# Side-chain preferences of a nanobody against a fructose-specific PTS IIB subunit

The target was the IIB subunit of a bacterial fructose-specific phosphotransferase system (PTS).

Target sequence: MKKIVAITACPTGIAHTFMAAKALETAGKKLNYDIKVETQGATGIKNKITVQEIADADAVIFAVETKVREEERFKDKIIHKISVKEAIKNAEKAINDALAL

Starting nanobody, numbered sequentially along the chain: EVQLVESGGGVVQPGGSLRLSCAASGFTFSDYAMYWYRQAAGIERELIAAITASGTTKYVDSVKGRFTISRDNSENTMYLQMNSLRAEDTGLYYCARGDEPSRAYVSREDVDSWGQGTLVTVSS

Modelled complex:
Amino acid sequence: MKKIVAITACPTGIAHTFMAAKALETAGKKLNYDIKVETQGATGIKNKITVQEIADADAVIFAVETKVREEERFKDKIIHKISVKEAIKNAEKAINDALAL
Amino acid sequence: EVQLVESGGGVVQPGGSLRLSCAASGFTFSDYAMYWYRQAAGIERELIAAITASGTTKYVDSVKGRFTISRDNSENTMYLQMNSLRAEDTGLYYCARGDEPSRAYVSREDVDSWGQGTLVTVSS
């Protein structure tokens, strides 16, 4: 089973961050992938991705409008970076594109 | 000034091999992720392989097992070893650098520097 980790972060709207996270989770489940989505916002990091989960991931997605906190965890990973809006609009495409590379 | 110069392209029969080189200058090569893109006629450039500053590699499915990306930081050079070449591999091959050191983003908009391209033709 393919394993995907993703971060969503938006500086101006908690709703957009959660919409992108939900879209990615729903798309990942529909595609039968193991997906974990961390959200980052003004109140901190939620559903934080562990170092082991990063190491085991087949794909990494940043669906972000701001700099990712604790990005150093991902320094050895190749990262598919998209906007929050794109993740909401085309979550399945984002997942498939990230796995293709 | 950042410069990326590809070489090693040519005409080869199906099943053959080529090794492409990308000579880099004007920046600290060892700090950057590097990429190979391919452009076939009538198609947008597509990313085919990536290598992080630390040497982690990733490939699109169509070249996995046939192509190997590598780097030599002491020579400021990236390579693409292409084996078992197919007609579908014909195209212009570009070396690319991302816009931030120490990050390996795979979005085309995060590429800030391109080489001129080297032509690979696979035909009988």

All structures and effects on binding were computed predictions, not measurements.

## Step 1: A104→S

Carrying A104→S in CDR3, the binder was predicted to bind less well than its parent, the starting sequence. A104 had rested against target I78 and formed a backbone hydrogen bond with target I79. The mutant could not be placed reliably, so its contacts offered no explanation, although a hydroxyl may have been a poor neighbor for the nonpolar I78.

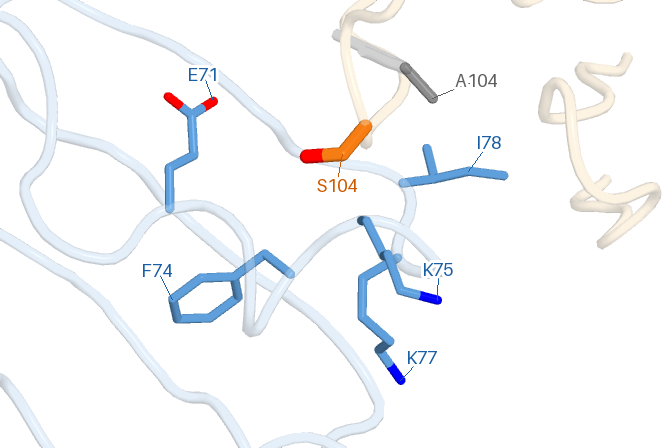
A104→S laid onto the parent pose, with the old side chain gray, the new one orange and target residues, including K77 and I78, blue. The close-ups each come from a single predicted structure, whose polar contacts are dashed; the text follows the consensus of the predictions, so the two can differ.

## Step 2: R103→G and A104→S

Together, R103→G and A104→S were strongly unfavorable for predicted binding. Binder R103 had formed a salt bridge with target E71, and no dependable pose emerged for the mutant. The larger loss than with serine alone suggested an added cost from glycine, which removes the side chain and loosens the backbone.

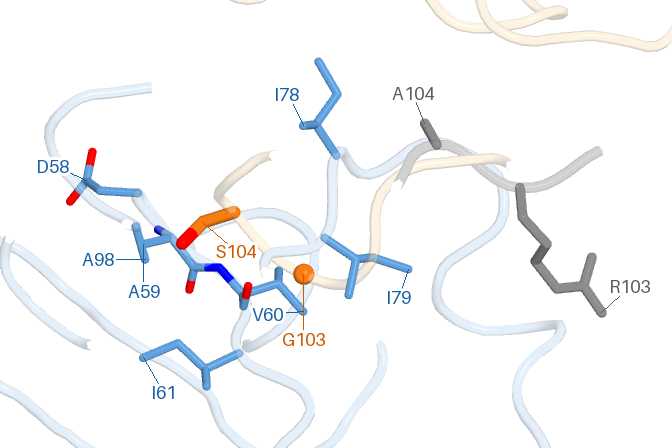
R103→G and A104→S laid onto the parent pose, with target residues including I78 and I79.

## Step 3: V106→T

The computed outcome for V106→T was a gain, and the mutant became the parent sequence. In CDR3, V106 had touched target I78, H80 and L101 while pairing with the backbone of I79. Threonine kept that pairing and the L101 contact, and added hydrogen bonds to target H80 and the I79 backbone. Similar to valine in shape, it probably benefited from bringing a hydroxyl to the polar edge of the target strand.

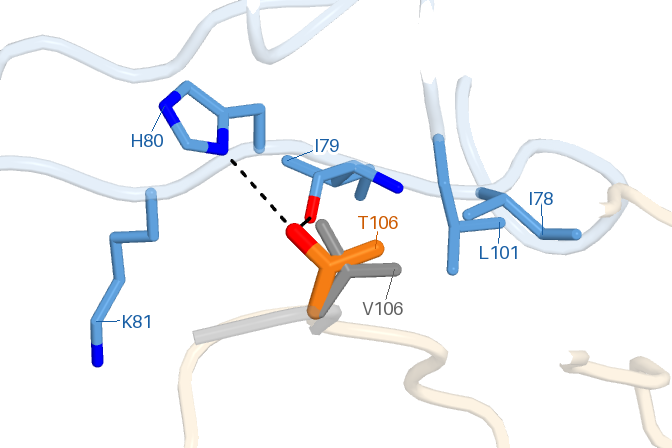
V106→T beside target I78, I79, H80 and L101.

## Step 4: Y59→D and A104→Y

The mutant with Y59→D and A104→Y was expected to bind far less avidly than the parent sequence. Y59 in CDR2 had only grazed target A100 and L101, whereas binder A104 lay directly against the strand. No reliable complex was obtained. Crowding by the new tyrosine was a plausible cause, but the mutations were not separated.

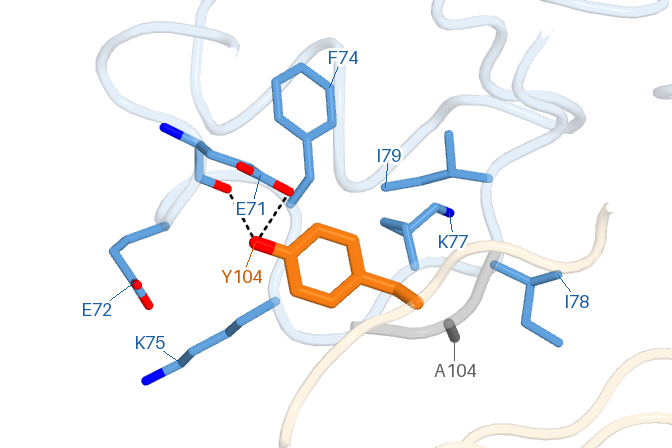
A104→Y with target F74, K75, I78 and I79.

## Step 5: S54→G and D99→R

With S54→G and D99→R, the binder improved in predicted binding, and both mutations were carried forward. S54 in CDR2 had hydrogen-bonded to target D76, and glycine did so through its backbone. CDR3 position 99 made no persistent target contact before or after, but a close approach of like charges, binder R103 and target K67, disappeared. Reduced repulsion may have helped, though neither mutation could be credited alone.

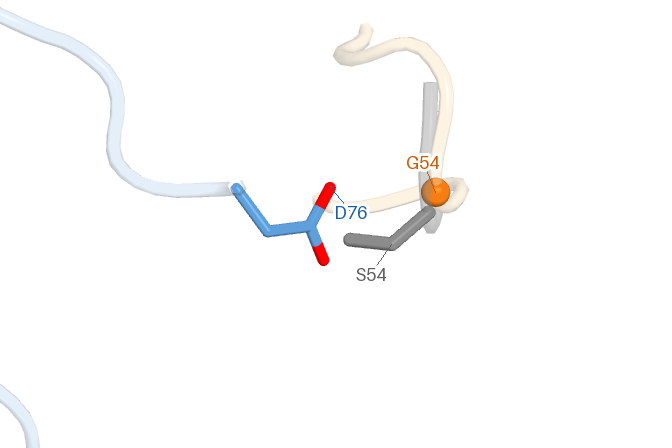
S54→G beside target D76.

## Step 6: T52→E and A104→W

The combination of T52→E and A104→W was highly unfavorable for modelled binding. T52 in CDR2 had touched target D76 and I78, hydrogen-bonding to the former. The mutant's placement was uncertain. Glutamate might have repelled D76, and tryptophan might have been too large for the alanine's site against I78.

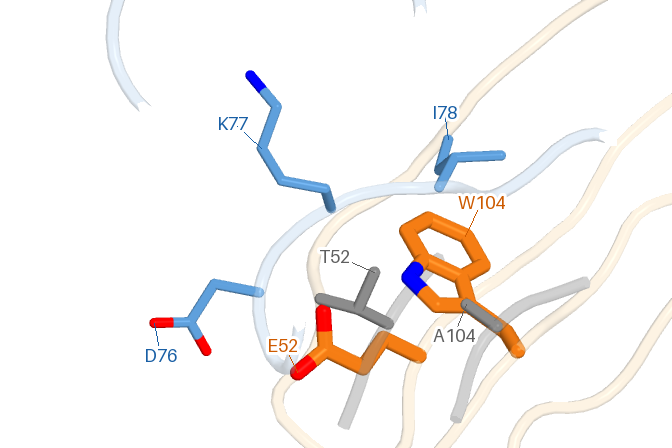
T52→E and A104→W with target D76, K77 and I78.

## Step 7: R103→M

Against the parent sequence, R103→M gave a predicted gain and was retained. The CDR3 arginine had formed salt bridges with target E71 and E72, while methionine lay against E71 and F74 in the target's helical segment. Binder Y105 also lost its hydrogen bond to E71. Nonpolar contact between the flexible thioether side chain and the F74 ring apparently outweighed the polar interactions given up.

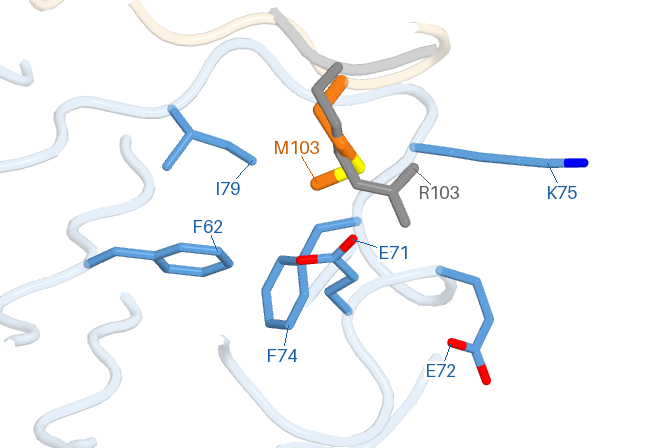
R103→M near target E71, E72 and F74.

## Step 8: Y59→E and S107→L

The mutant bearing Y59→E and S107→L was expected to bind less avidly than the parent sequence. Binder position 59 still only skimmed target A100 and L101, while L107 in CDR3 made fuller contact with target K81. Nearby, binder D61 engaged target A100, binder V60 left target L101, and binder K58 exchanged a hydrogen bond to the target backbone at A98 for one at L101. This rearrangement may have cost more than the added contacts supplied.

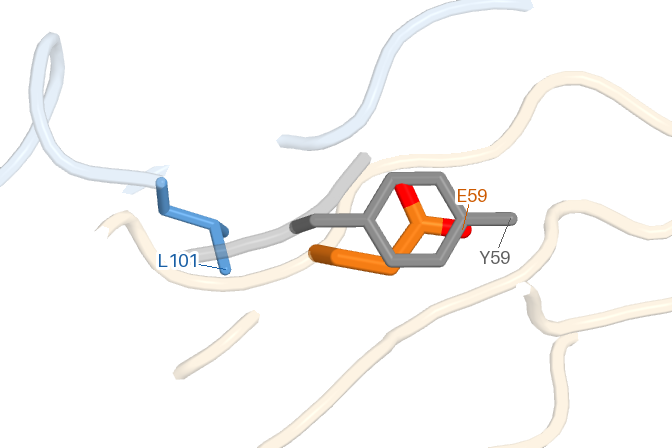
Y59→E near target L101.

## Step 9: Y105→W

Carrying Y105→W, the binder was impaired in computed binding. Both aromatic residues at this CDR3 position lay against target F62, I79 and K81, and binder M103 gained a contact with target K75. The contacts did not explain the loss, although the larger indole may have fitted the surface less well.

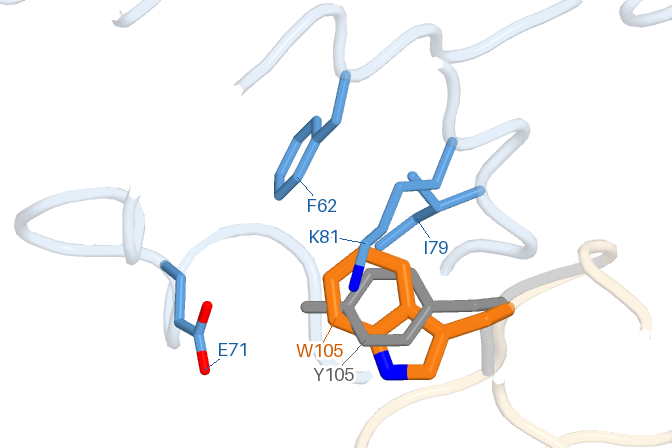
Y105→W with target F62, E71, I79 and K81.

## Step 10: K58→R and T106→V

Pairing K58→R with T106→V was unfavorable for predicted binding. K58 in CDR2 had hydrogen-bonded to the target backbone at D58 and A98. Arginine preserved the packing against target I78 and L101 but bonded to the L101 backbone instead, and valine gave up threonine's extra bond to target I79. New links from binder E100 to target K67 and binder Y105 to target E71 did not compensate. Given step 3, the valine probably contributed, leaving the effect of arginine uncertain.

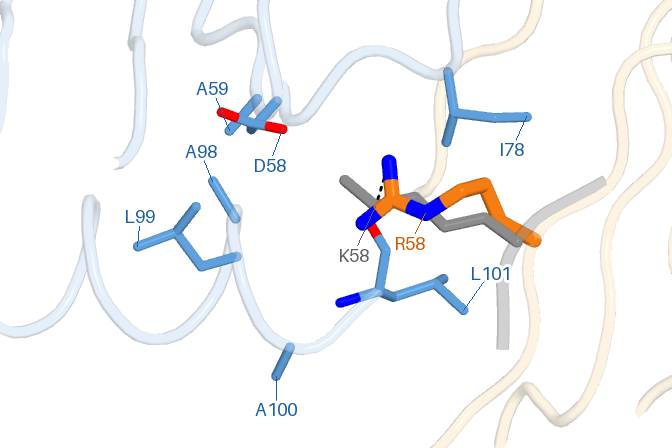
K58→R among target D58, I78, A98 and L101.

## Step 11: S102→K

The predicted outcome for S102→K was essentially no change, and the parent sequence was kept. Serine and lysine alike only brushed target K75, suggesting that this CDR3 position was too peripheral for the added length and charge to matter.

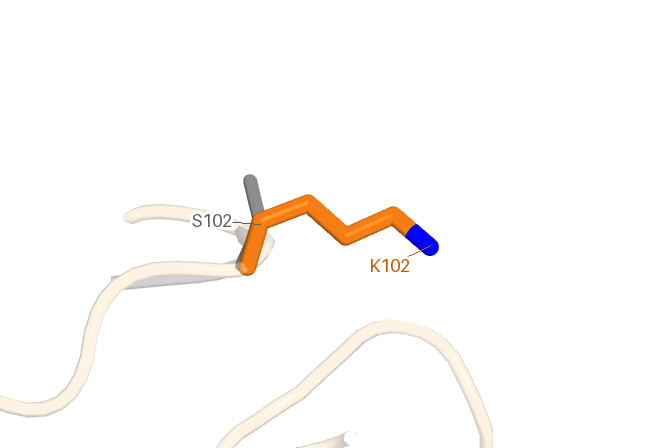
S102→K, with no target residue close enough to be drawn.

## Step 12: K58→I

The K58→I mutant was expected to bind far less avidly than the parent sequence. Isoleucine still touched target I78 but could not donate lysine's hydrogen bonds to the target backbone at D58 and A98. Target L101 also lost contact with position 58 and with binder framework residues L47 and V60. Lysine thus appeared to secure this region through both its long aliphatic stem and its amino group.

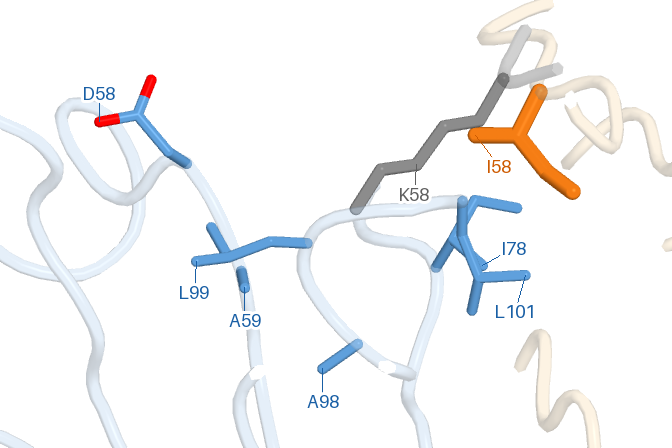
K58→I among target D58, I78, A98 and L101.

## Step 13: A104→S and T106→V

With A104→S and T106→V, the binder was weakened in modelled binding. Here serine preserved alanine's contacts with target I78 and I79, while valine touched target H80 and L101 but lacked the additional hydrogen bond to I79. The shares of the loss were unresolved, but its direction agreed with steps 1 and 3.

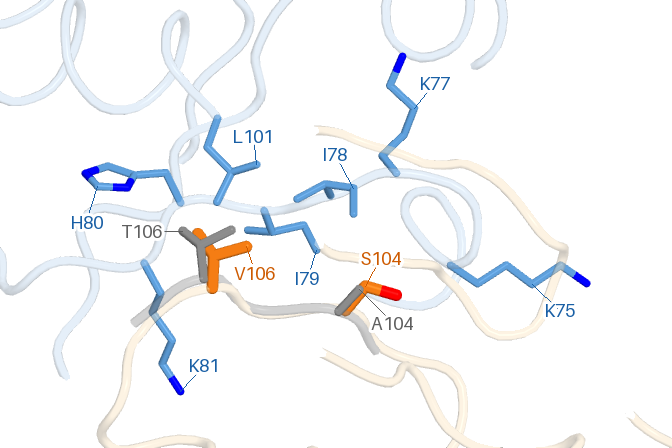
A104→S and T106→V along target I78, I79 and H80.

## Step 14: T56→N

T56→N was approximately neutral for predicted binding and was not adopted. Both residues at this CDR2 position hydrogen-bonded to the backbone of target D76, so either small polar side chain seemed adequate.

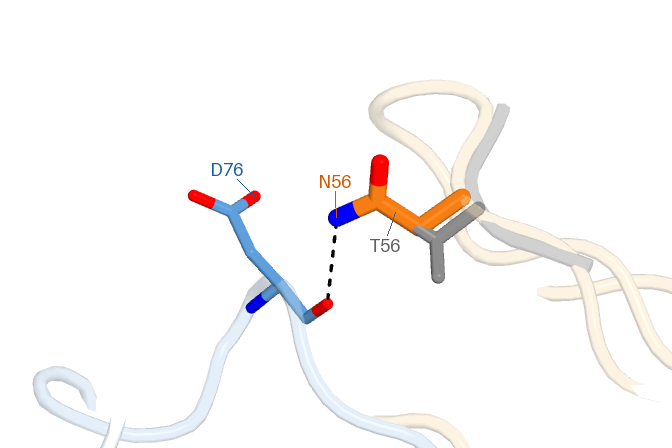
T56→N beside target D76.

## Step 15: A104→E

Relative to the parent sequence, the computed outcome for A104→E was a large loss. The mutant had no trustworthy pose, and this time the damage was attributable to position 104 alone. A longer, charged side chain was probably hard to accommodate where alanine met target I78 and paired with the I79 backbone.

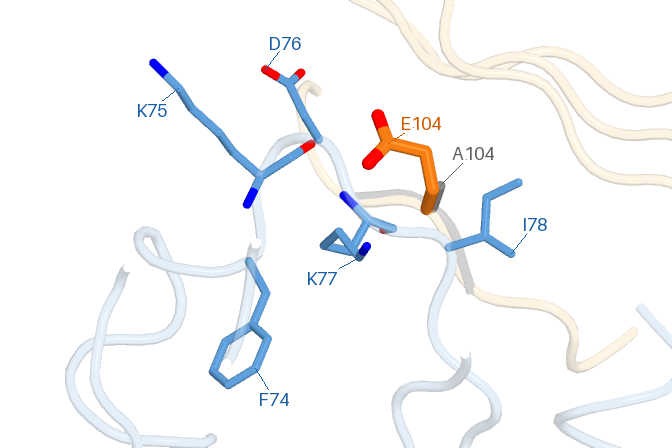
A104→E with target F74, K75, D76, K77 and I78.

## Step 16: G98→D and M103→K

The mutant combining G98→D and M103→K was predicted to bind much less avidly than the parent sequence. Lysine formed a salt bridge with target E71 but lost methionine's contact with F74, echoing the less favored arginine. CDR3 position 98 had no lasting target contact in either form, although replacing glycine could have strained the loop. Either mutation might have dominated.

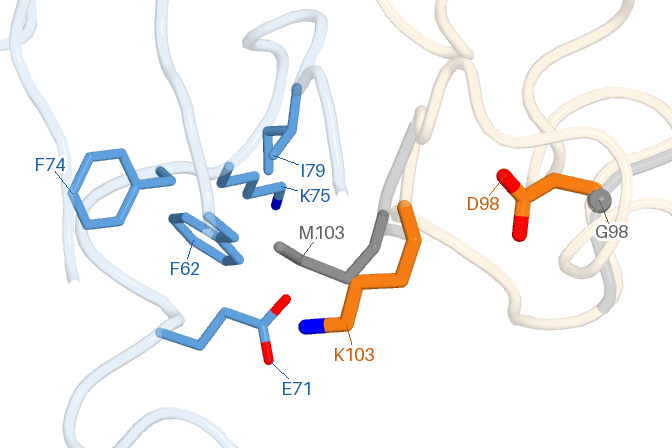
The G98→D and M103→K mutant with target E71, F74 and K75.

## Step 17: S102→G and A104→K

Carrying S102→G and A104→K, the binder was severely impaired in predicted binding. Its position on the target could not be established. Binder S102 had scarcely reached target K75, so lysine at the close-fitting site against target I78 was the likelier cause, though added flexibility from glycine could not be excluded.

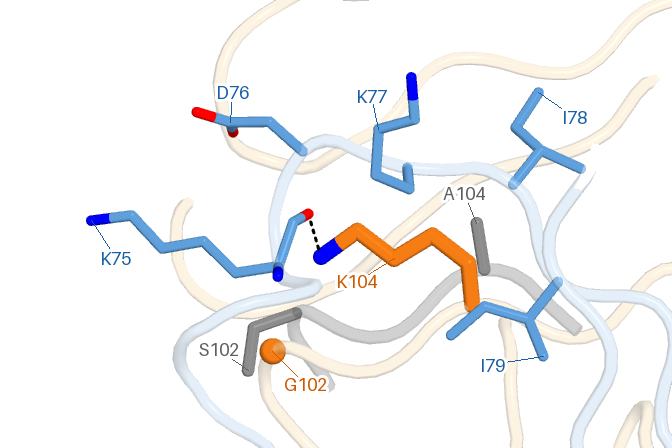
S102→G and A104→K with target K75, I78 and I79.

## Step 18: M103→Q and T106→E

M103→Q together with T106→E was very unfavorable for computed binding. Binder M103 had rested on target E71 and F74, and binder T106 had bonded to the target I79 backbone, but the mutant yielded no credible complex. Glutamine may have suited F74 poorly, and a charged glutamate side chain cannot donate threonine's hydrogen bond. The two effects were not distinguished.

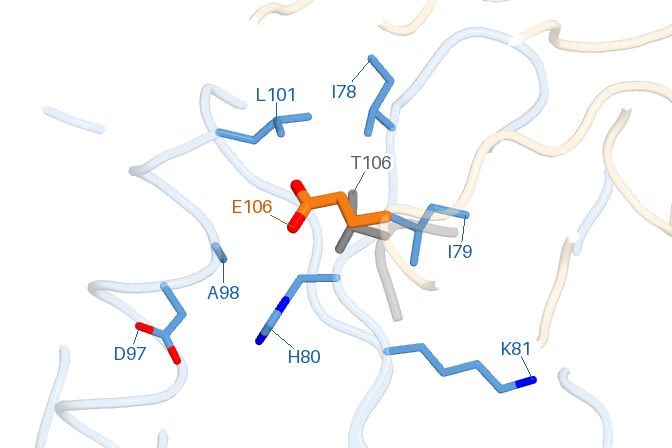
T106→E with target I79, H80, K81 and L101.

## The resulting design and the target's preferences

The best design was that of step 7, which carried S54→G, D99→R, R103→M and V106→T. It was predicted to bind far better than the starting nanobody, and its interface was modelled with confidence.

Final sequence: EVQLVESGGGVVQPGGSLRLSCAASGFTFSDYAMYWYRQAAGIERELIAAITAGGTTKYVDSVKGRFTISRDNSENTMYLQMNSLRAEDTGLYYCARGREPSMAYTSREDVDSWGQGTLVTVSS

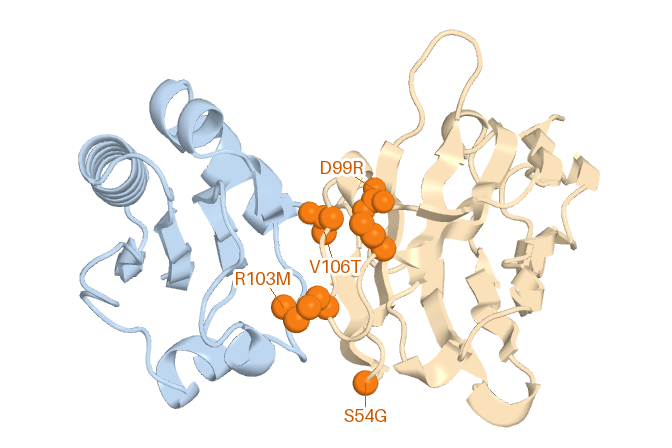
The final complex, with the target pale blue, the binder pale orange and the side chains that differ from the start as orange spheres.

The predictions favored a CDR3 that paired with the target strand at I79 through binder positions 104 and 106. Alanine was preferred at 104, against target I78, and threonine at 106, where it added a hydrogen bond to the target backbone. Methionine suited binder position 103, against target E71 and F74, and tyrosine outperformed tryptophan at 105, over target F62, I79 and K81. Binder D110 formed a salt bridge with K81 but was never varied.

Outside CDR3, the predictions favored lysine at binder position 58, reaching the target backbone at D58 and A98. Around it, binder A50 and T52 covered target I78, and binder L47 and V60 covered target L101. Binder position 56 accepted threonine or asparagine, and 102 serine or lysine, while G54 and R99 were supported only as a pair.

The changes to avoid were enlarging binder A104, placing isoleucine at 58 and giving up the hydroxyl at 106. Nor did a salt bridge guarantee an advantage: at binder position 103, the predictions preferred a flexible nonpolar side chain to charge pairing.